# Shaping an antibody interface against a plant chitinase

The starting design is an antibody Fv, a pair of heavy and light variable domains, modelled against a chitinase from Pentapetalae. The structures and binding effects described here may be plausible, but all are computed and none is measured.

Target, possibly one domain of the protein: MSLVFFPPIPCRGVAKYLWNNFLGGHSNSRPLGNAVLDGIDFDIEGGTSKYWDVLAKALKGYRKSIILSAAPQCPYPDAWLGTTINTGVFNYVWVQFYNNPPCQYSGNAANLLRYWKSIPANKIFLGLPASPAAAGSGYIPPDKLILEVLPNIKRSPKYGGVMLWSKYYDKGYSSAIKPHVLALDQA

Starting design: VH: QVQLVESGGGVVQPGRSLRLSCAASGFTVSLSMMHWVRQAPGKGLEWVAVMMGGGGATDYVDSVKGRFTISRDNSKNTLYLQMNRLRAEDTAVYYCAREIVIPLYEGGRRYYFIMDVWGQGTTVTVSS VL: DIQMTQSPSSLSASVGDRVTITCRASQGIGKYLGWYQQKPGKAPKRLIYAADKLESGVPSRFSGSGSGTEFTLTISSVQPEDFVTYYCLQLLSIPYTFGGGTKVEIK

Predicted starting complex, target first:
């Protein structure tokens, strides 16, 4: 779920609202009725870079088992979420390694691997375009991904897998890489 | 105010070691890409090393690999350059610099990289 | 590695002249190029980022252009304080590389 606030709202109030209306709390007017979400995804691409860490920590304060995830772009720190990612509060981080030439694959993996290794998260999913049409830049041919990228990151305890943007653009990419993506012996 | 202050330069004999420091104020070193750049007397600028923010991946110009080590102490907000087996060609003014990421709209959101803050430099002279 | 070839290595100009400095990259770097000014004994100062974006506080007589492999810094009417050295810097890929520099001299 993406949140944009104008003007800034006290993050404890937003956390209480989310808890009571979508998570394990109570409200007379829950938007999804009796449904209870397992977590919140922070897909922040505008507004402010401030207060997301306070919001994330407040949500974890209601229940530690709440799943928090973020979908940053590969420049580190991300313009909107970088400070919050650095706290380690996110369970999963879906990093977009495309549309940013300095940190994407560009004929070799060196830049991508340098940025990937530097992201401070418990689990990192390598976000990629499923075809050349899915992004303006950063497409990695399956053979290059398998040979140049995956061997260098699969050993890491923070490797979570590959995320493809998107099902609409996936014309065989997922099938080609699937045998090589799964962690064989990960903790 | 964002500021970088280098120290630790001096005159040393070839083969010796020296550690440069770069004390930062006004921002957090561990969240930024940090660089060392040098300039030999009468010469141009040469990039030397980077330490990435976060997990701290590093890289170096070929001429110093195996001899120089970039590091940081997050509790002191300070970047270091350990220079071992110094040579005459390492004689230079050494600058530390911060790199930042700026989002711009150019056919969609794009991120551009800028070395925005530089220290005033510290001089290393390697001579007999 | 990406090589940056900067030309000329030096030039002479009078106050008010139009000055043009060129950098060529050994491979395409998009707009991941900055222009820096360096006065003697001082650290470099950023003039242009993203090839053609003017840094806040830099006089409007400075401009940048180019994309890919060819880049130009232009000073439309050189002023006395502009007779210093200029560098381009590619910021696409580590190792980052500077051009060789251009010293702009009076006369």
């Amino acid at each position: 779920m993406s949140l944009v606030f104008f003007p800034p709202i006290p993050c404890r109030g937003v956390a209480k609202y989310l808890w009571n209306n979508f998570l394990g709390g109570h409200s007379n007017s829950r938007p999804l009725g009796n449904a209870v979400l397992d977590g919140i995804d922070f897909d922040i691409e505008g507004g402010t870079s401030k207060y997301w860490d306070v919001l994330a920590k407040a949500l974890k304060g209601y229940r530690k088992s709440i799943i928090l995830s973020a979908a940053p772009q590969c420049p580190y720190p991300d313009a909107w979420l970088g400070t919050t990612i650095n706290t380690g509060v996110f369970n999963y981080v879906w990093v977009q390694f495309y549309n940013n030439p300095p940190c994407q694959y560009s004929g070799n993996a060196a830049n991508l691997l340098r940025y990937w290794k530097s992201i401070p998260a418990n689990k990192i999913f390598l976000g990629l375009p499923a075809s050349p049409a899915a992004a303006g830049s950063g497409y990695i041919p399956p053979d290059k991904l398998i040979l140049e990228v995956l061997p260098n990151i699969k050993r890491s305890p923070k490797y979570g897998g590959v995320m493809l943007w998107s099902k609409y653009y996936d014309k065989g990419y997922s099938s080609a890489i699937k045998p090589h993506v799964l962690a064989l012996d990960q903790a | 105010q964002v500021q970088l202050v280098e120290s630790g330069g001096g005159v040393v004999q070839p083969g010796r070691s020296l550690r440069l420091s770069c004390a930062a104020s006004g921002f957090t070193v561990s969240l930024s890409m940090m660089h060392w750049v040098r300039q030999a007397p009468g010469k141009g600028l040469e990039w030397v090393a980077v330490m990435m923010g976060g997990g701290g991946a590093t890289d170096y110009v070929d001429s110093v690999k195996g001899r120089f080590t970039i590091s940081r102490d997050n509790s002191k907000n300070t970047l270091y350059l350990q220079m071992n087996r110094l040579r005459a060609e390492d004689t230079a003014v050494y600058y530390c610099a911060r790199e930042i990421v700026i989002p711009l709209y150019e056919g969609g959101r794009r991120y551009y990289f800028i070395m925005d803050v530089w220290g005033q430099g510290t001089t290393v002279t390697v001579s007999s | 590695d990406i090589q940056m070839t900067q030309s000329p290595s030096s030039l002479s100009a009078s106050v008010g002249d139009r000055v043009t400095i060129t950098c060529r990259a050994s491979q395409g770097i998009g707009k991941y190029l900055g222009w820096y000014q360096q006065k003697p004994g001082k650290a470099p100062k950023r003039l242009i980022y993203a090839a053609d974006k003017l840094e806040s506080g830099v006089p409007s007589r400075f401009s940048g252009s180019g994309s890919g492999t060819e880049f130009t810094l232009t000073i439309s009417s050189v002023q006395p304080e502009d007779f210093v050295t200029y560098y381009c810097l590619q910021l696409l890929s580590i190792p980052y590389t500077f051009g060789g520099g251009t010293k702009v001299e009076i006369k």

Antibody residues carry H: for heavy or L: for light, and unprefixed residues belong to the target. Numbering runs sequentially along each chain, rather than by an antibody scheme.

CDR-H3 lies across the target's loops, with H:Tyr111 against Gln73, Pro75 and Ala79, and H:Phe113 against Pro75 and Pro102. L:Tyr32 and L:Leu92 cover Pro101 and Pro102. CDR-H2 meets a helix, where H:Met52 rests on Arg114, Tyr115 and Ser118, and H:Asp59 forms a salt bridge with Arg114. Each trial is compared with the baseline, the best design so far.

## H:Gly55Gln + H:Tyr111Glu

What happens with glutamine in CDR-H2 and glutamate in CDR-H3? The variant is predicted to bind far more weakly.

In the baseline, H:Gly55 makes a backbone hydrogen bond with Ser118, while H:Tyr111 hydrogen-bonds to Gln73, Asp78 and Asn100. The variant has no reliable pose. Glutamate removes a ring and brings negative charge near Asp78, a possible cause, though neither replacement is tested alone.

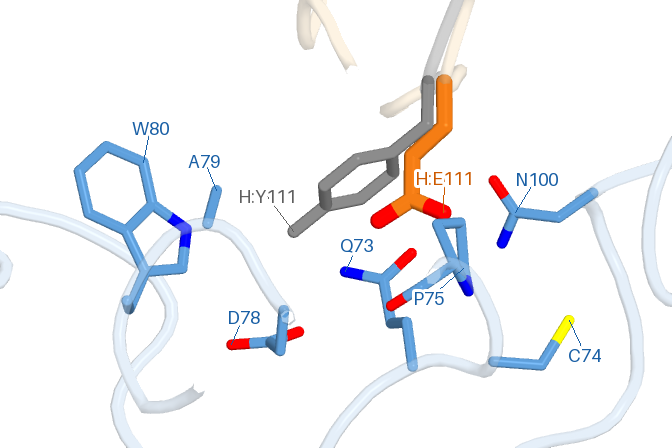
H:Tyr111Glu overlaid on the baseline pose near Gln73, Pro75 and Asp78, with the old side chain gray, the new one orange and target residues blue. Each close-up shows one of several predicted models, with close polar atoms joined by dashes; the text follows the consensus of the predictions, so the two can differ.

## H:Gly55Ser + H:Phe113Arg

How do serine and arginine fare in these two loops? The pair scores far below the baseline.

The model cannot place this antibody with confidence. Serine is a small addition beside Ser118, whereas arginine puts a charge where H:Phe113 lay against Pro75 and Pro102. Those nonpolar rings probably suit phenylalanine better.

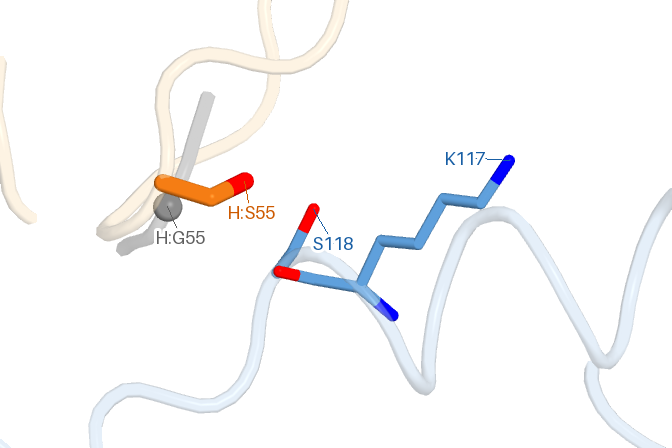
H:Gly55Ser overlaid on the baseline pose beside Lys117 and Ser118.

## H:Leu31Tyr + H:Gly55Asp

What about tyrosine in CDR-H1 with aspartate in CDR-H2? This is expected to be a much weaker binder.

H:Leu31 originally rests on Asn86, and H:Gly55 bonds to Ser118. Both positions gain bulk and one gains charge, but without a dependable pose the contacts cannot explain the loss.

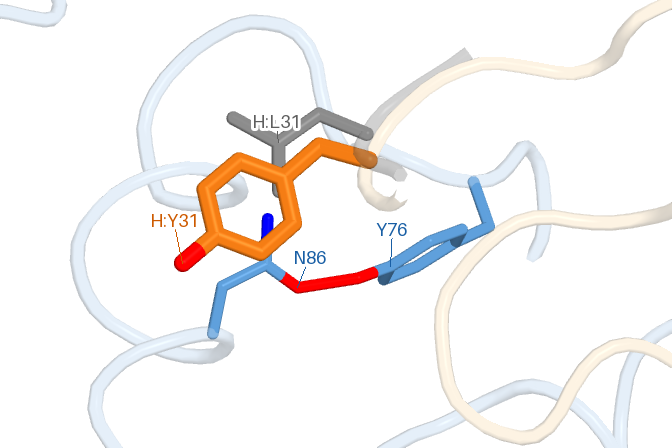
H:Leu31Tyr overlaid on the baseline pose near Tyr76 and Asn86.

## H:Met33Gln + H:Arg109Pro

How does the interface respond to glutamine in CDR-H1 and proline in CDR-H3? The modelled interface improves greatly, and both replacements enter the baseline.

H:Met33 only grazed Tyr115, whereas the glutamine amide hydrogen-bonds to the backbone of Tyr76. H:Pro109 trades arginine's hydrogen bond to the Glu45 backbone for packing on that residue. H:Tyr111 also gains packing on Asp78 and a bond to the Ala79 backbone. The new polar anchor, a stiffer loop, or both may account for the gain.

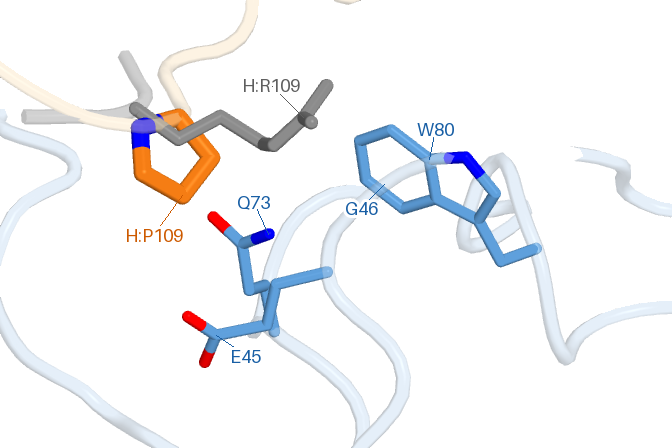
H:Arg109Pro with Glu45, Gly46, Gln73 and Trp80.

## H:Pro103Ile + L:Tyr32Ile

What follows when isoleucine replaces a ring in each chain? The change is predicted to be very harmful.

H:Pro103 sat against Ala79 and Trp80, and L:Tyr32 against Pro101 and Pro102. No trustworthy pose emerges for the variant. Proline and aromatic rings often stack well, so these patches may need a particular shape as well as hydrophobicity.

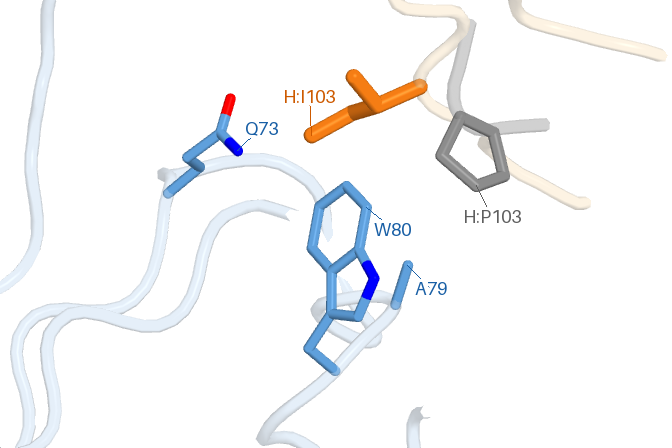
H:Pro103Ile overlaid on the baseline pose near Gln73, Ala79 and Trp80.

## H:Leu31Met + H:Asp59Thr

What comes of methionine in CDR-H1 and threonine in CDR-H2? The pair is predicted to be harmless, scoring about level with the baseline, and is not kept.

Leucine now only brushes the target, while the longer methionine settles on Pro77 and Asn86. Threonine turns the Arg114 salt bridge into a hydrogen bond, and H:Phe113 gains contact with Tyr115. Gains and losses may cancel, or both positions may be tolerant.

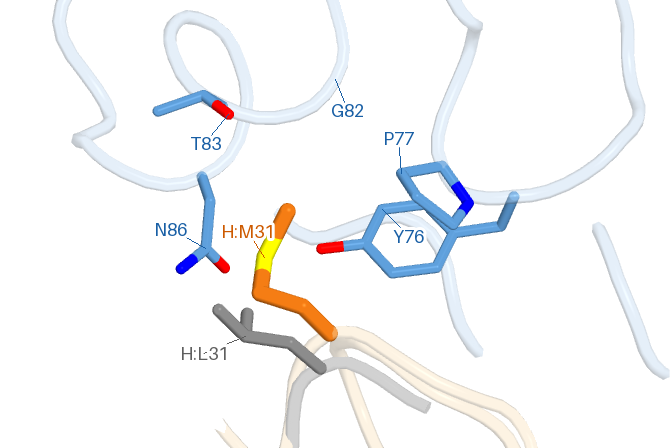
H:Leu31Met near Tyr76, Pro77 and Asn86.

## H:Gly53Leu + H:Pro109Tyr

What do larger side chains do at these glycine and proline positions? The variant is predicted to bind much more weakly.

H:Gly53 lay at the fringe of Tyr76 and Ser118, and H:Pro109 rested on Glu45. The variant's placement is uncertain, so crowding or altered loop shape is only a guess.

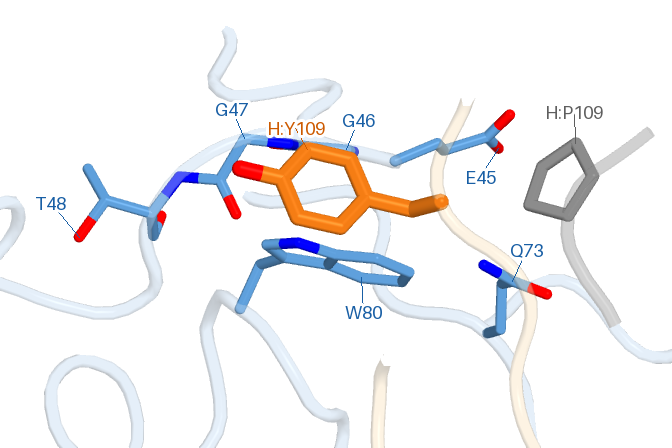
H:Pro109Tyr overlaid on the baseline pose near Glu45, Gly46 and Trp80.

## H:Gly55Gln + H:Arg110Gly

What if CDR-H2 gains a side chain while CDR-H3 gives one up? The result is expected to be a stronger binder, and both replacements join the baseline.

H:Gln55 keeps the backbone bond with Ser118, lies along Ser118, Ile119 and Pro120, and hydrogen-bonds to Lys158. H:Arg110 made only glancing contacts, whereas glycine bonds to Gln73 through its backbone. Nearby, H:Gly107 bonds to the Glu45 backbone, H:Glu106 meets Gly46 and H:Val101 regains Pro75, although H:Tyr111 stops packing on Asp78. Glycine may let the loop settle closer.

H:Gly55Gln also appeared in the first trial, which points suspicion there toward H:Tyr111Glu, though the baseline has since changed.

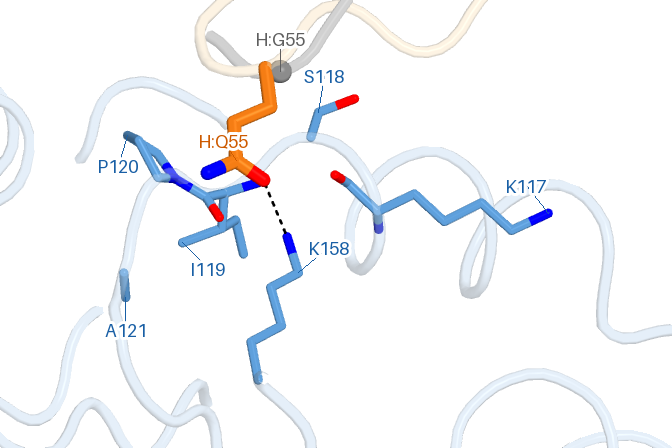
H:Gly55Gln beside Ser118, Ile119, Pro120 and Lys158.

## H:Phe113Ile + L:Tyr32Gly

How do isoleucine and glycine fare opposite the target's prolines? The modelled interface deteriorates sharply.

H:Ile113 keeps Pro102 but loses Pro75, and L:Gly32 gives up the tyrosine's hold on Pro101 and Pro102. L:Leu92 also slips off Pro102. A new backbone bond from H:Gly110 to Asn100 apparently cannot make up for uncovering this nonpolar surface.

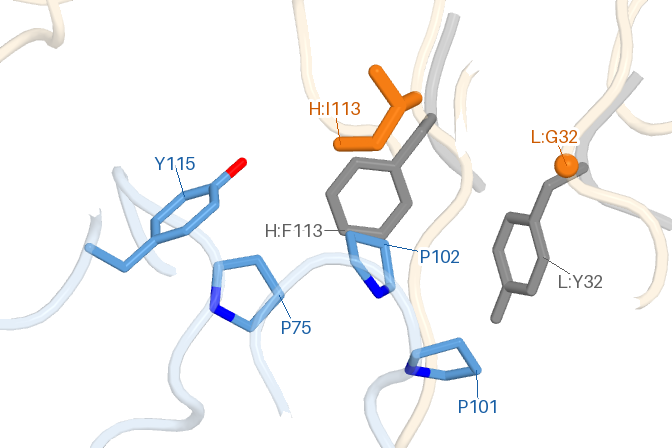
H:Phe113Ile + L:Tyr32Gly around Pro75, Pro101, Pro102 and Tyr115.

## H:Met52Phe + H:Tyr111Val

What is the effect of adding a ring in CDR-H2 and removing one in CDR-H3? This variant scores far below the baseline.

No convincing pose is found. Rigid phenylalanine may fit Arg114, Tyr115 and Ser118 less readily than flexible methionine. Valine lacks both tyrosine's broad face and the hydroxyl that reaches Asp78 and Ala79. Either could be responsible.

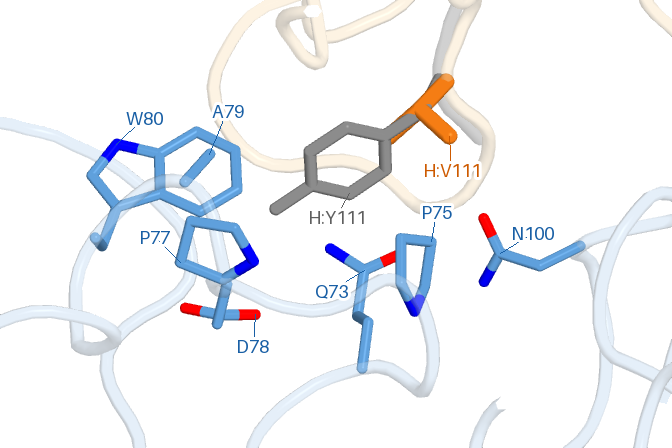
H:Tyr111Val near Gln73, Pro75, Asp78 and Ala79.

## H:Tyr105Met + H:Tyr111Thr

What happens when methionine and threonine replace two CDR-H3 tyrosines? The design is expected to be a far weaker binder.

H:Tyr105 only skimmed Trp80, and methionine makes no lasting contact. H:Thr111 still touches Pro75 and bonds to Asn100, but loses Gln73, Asp78 and Ala79. A hydroxyl on so short a side chain seems unable to do tyrosine's job.

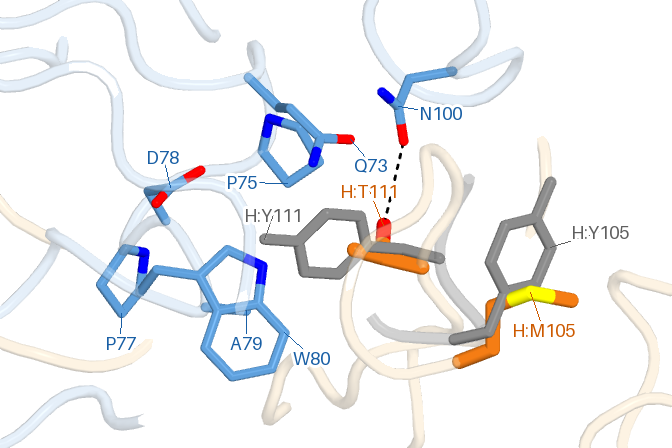
H:Tyr111Thr + H:Tyr105Met near Pro75, Asp78, Trp80 and Asn100.

## H:Val50Thr + L:Ser93Glu

How does extra polarity in CDR-H2 and CDR-L3 play out? It is predicted to be harmful.

Valine and threonine alike make scant contact with Arg114. L:Ser93 hydrogen-bonded to Asn111, but the longer glutamate merely brushes it. L:Leu92 picks up a backbone bond to Asn111, while H:Gln33 switches its bond from the Tyr76 backbone to Tyr115. The original arrangement may simply fit better.

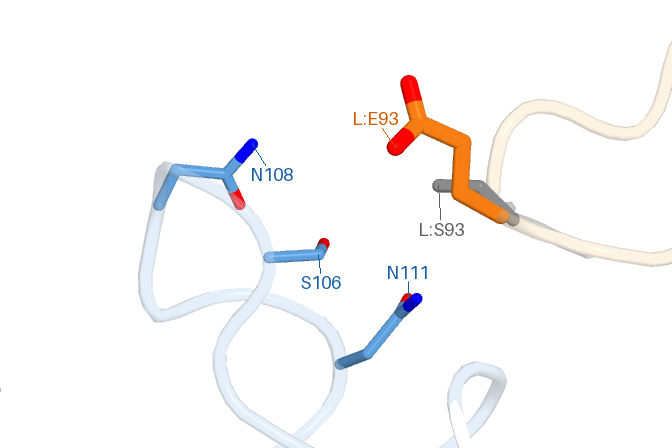
L:Ser93Glu near Ser106, Asn108 and Asn111.

## H:Tyr105Leu + H:Phe113Leu

How does leucine perform in place of two CDR-H3 aromatics? The variant is predicted to bind more weakly.

H:Leu105 loses the faint contact with Trp80. H:Leu113 holds Pro102 but not Pro75, and H:Val101 loses Pro75 too, while H:Gly110 gains a backbone bond to Asn100. Leucine appears too small to span both prolines.

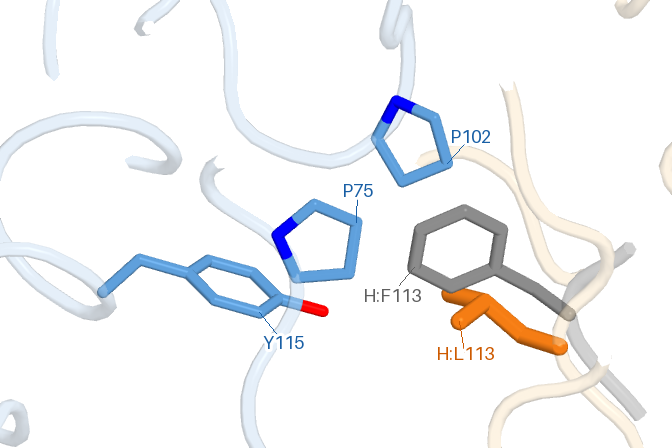
H:Phe113Leu with Pro75, Pro102 and Tyr115.

## H:Leu31Asn + H:Phe113Val

And asparagine in CDR-H1 with valine in CDR-H3? The modelled interface deteriorates greatly.

H:Asn31, like the leucine before it, hardly engages the target. H:Val113 reaches Pro102 but misses Pro75, just as isoleucine and leucine did. That recurring gap is the likelier cause.

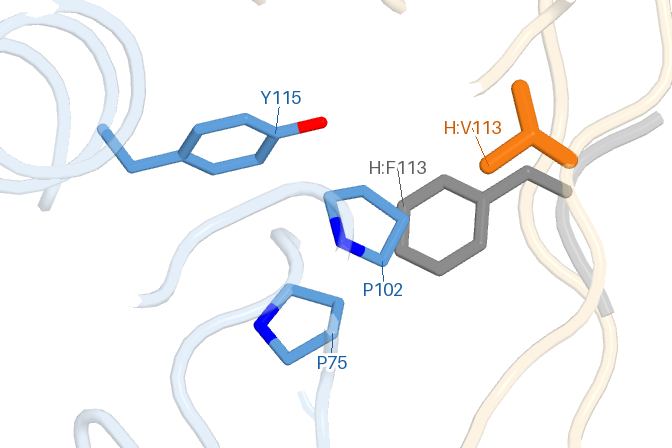
H:Phe113Val with Pro75, Pro102 and Tyr115.

## H:Gly53Thr + H:Tyr111His

What do threonine in CDR-H2 and histidine in CDR-H3 bring? Together they score far below the baseline.

Where glycine scarcely touched, H:Thr53 rests on Tyr76 and bonds to the Ser118 backbone. However, H:Gln55 loses Ser118, and H:Gln33 loses its Tyr76 bond. H:His111 engages Gln73, Pro75 and Asn100 but misses Asp78 and Ala79. Threonine may displace its neighbours, and histidine's ring may be too short.

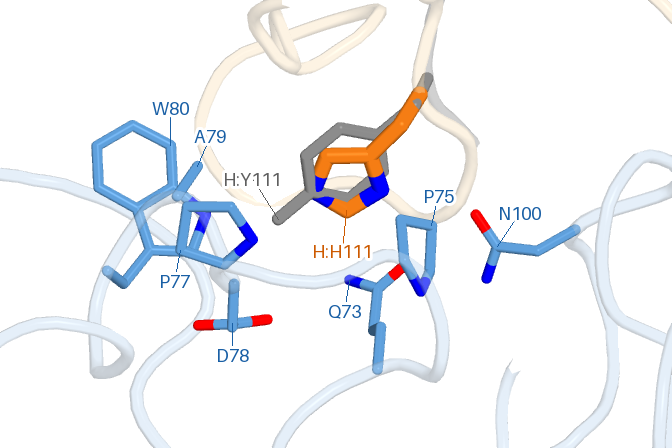
H:Tyr111His near Gln73, Pro75, Asp78 and Asn100.

## The resulting design

The best design carries H:Met33Gln + H:Gly55Gln + H:Arg109Pro + H:Arg110Gly. It has a confidently modelled interface and is predicted to bind far more tightly than the start.

Final design: VH: QVQLVESGGGVVQPGRSLRLSCAASGFTVSLSQMHWVRQAPGKGLEWVAVMMGGQGATDYVDSVKGRFTISRDNSKNTLYLQMNRLRAEDTAVYYCAREIVIPLYEGGPGYYFIMDVWGQGTTVTVSS VL: DIQMTQSPSSLSASVGDRVTITCRASQGIGKYLGWYQQKPGKAPKRLIYAADKLESGVPSRFSGSGSGTEFTLTISSVQPEDFVTYYCLQLLSIPYTFGGGTKVEIK

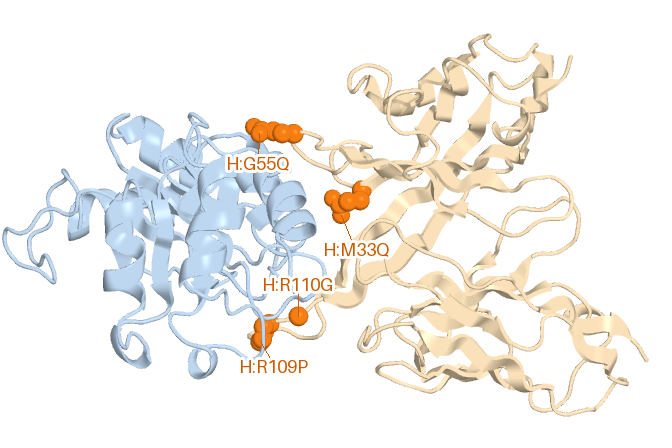
The whole final complex, with the target pale blue, the antibody pale orange and side chains that differ from the start as orange spheres.

## What this target wants

The predictions favor aromatic rings over the target's proline-rich loops. Tyrosine at H:111 combines packing on Gln73, Pro75 and Ala79 with hydrogen bonds to Asp78 and the Ala79 backbone. Phenylalanine at H:113 spans Pro75 and Pro102. Tyrosine at L:32 covers Pro101 and Pro102, while proline at H:103 meets Ala79 and Trp80.

Around that core, they favor neutral hydrogen-bonding side chains of suitable reach: glutamine at H:33 for the Tyr76 backbone, glutamine at H:55 for Lys158, and serine at L:93 for Asn111. Proline at H:109 and glycine at H:110 accompany a closely fitting CDR-H3. Methionine at H:52 lies along the helix, while the neighbouring salt bridge from H:59 to Arg114 appears negotiable.

Because every replacement came with a partner, these preferences remain inferences. The predictions argue against shrinking or charging H:111 and H:113, removing the rings at L:32 and H:103, and adding bulk at H:52 or H:53.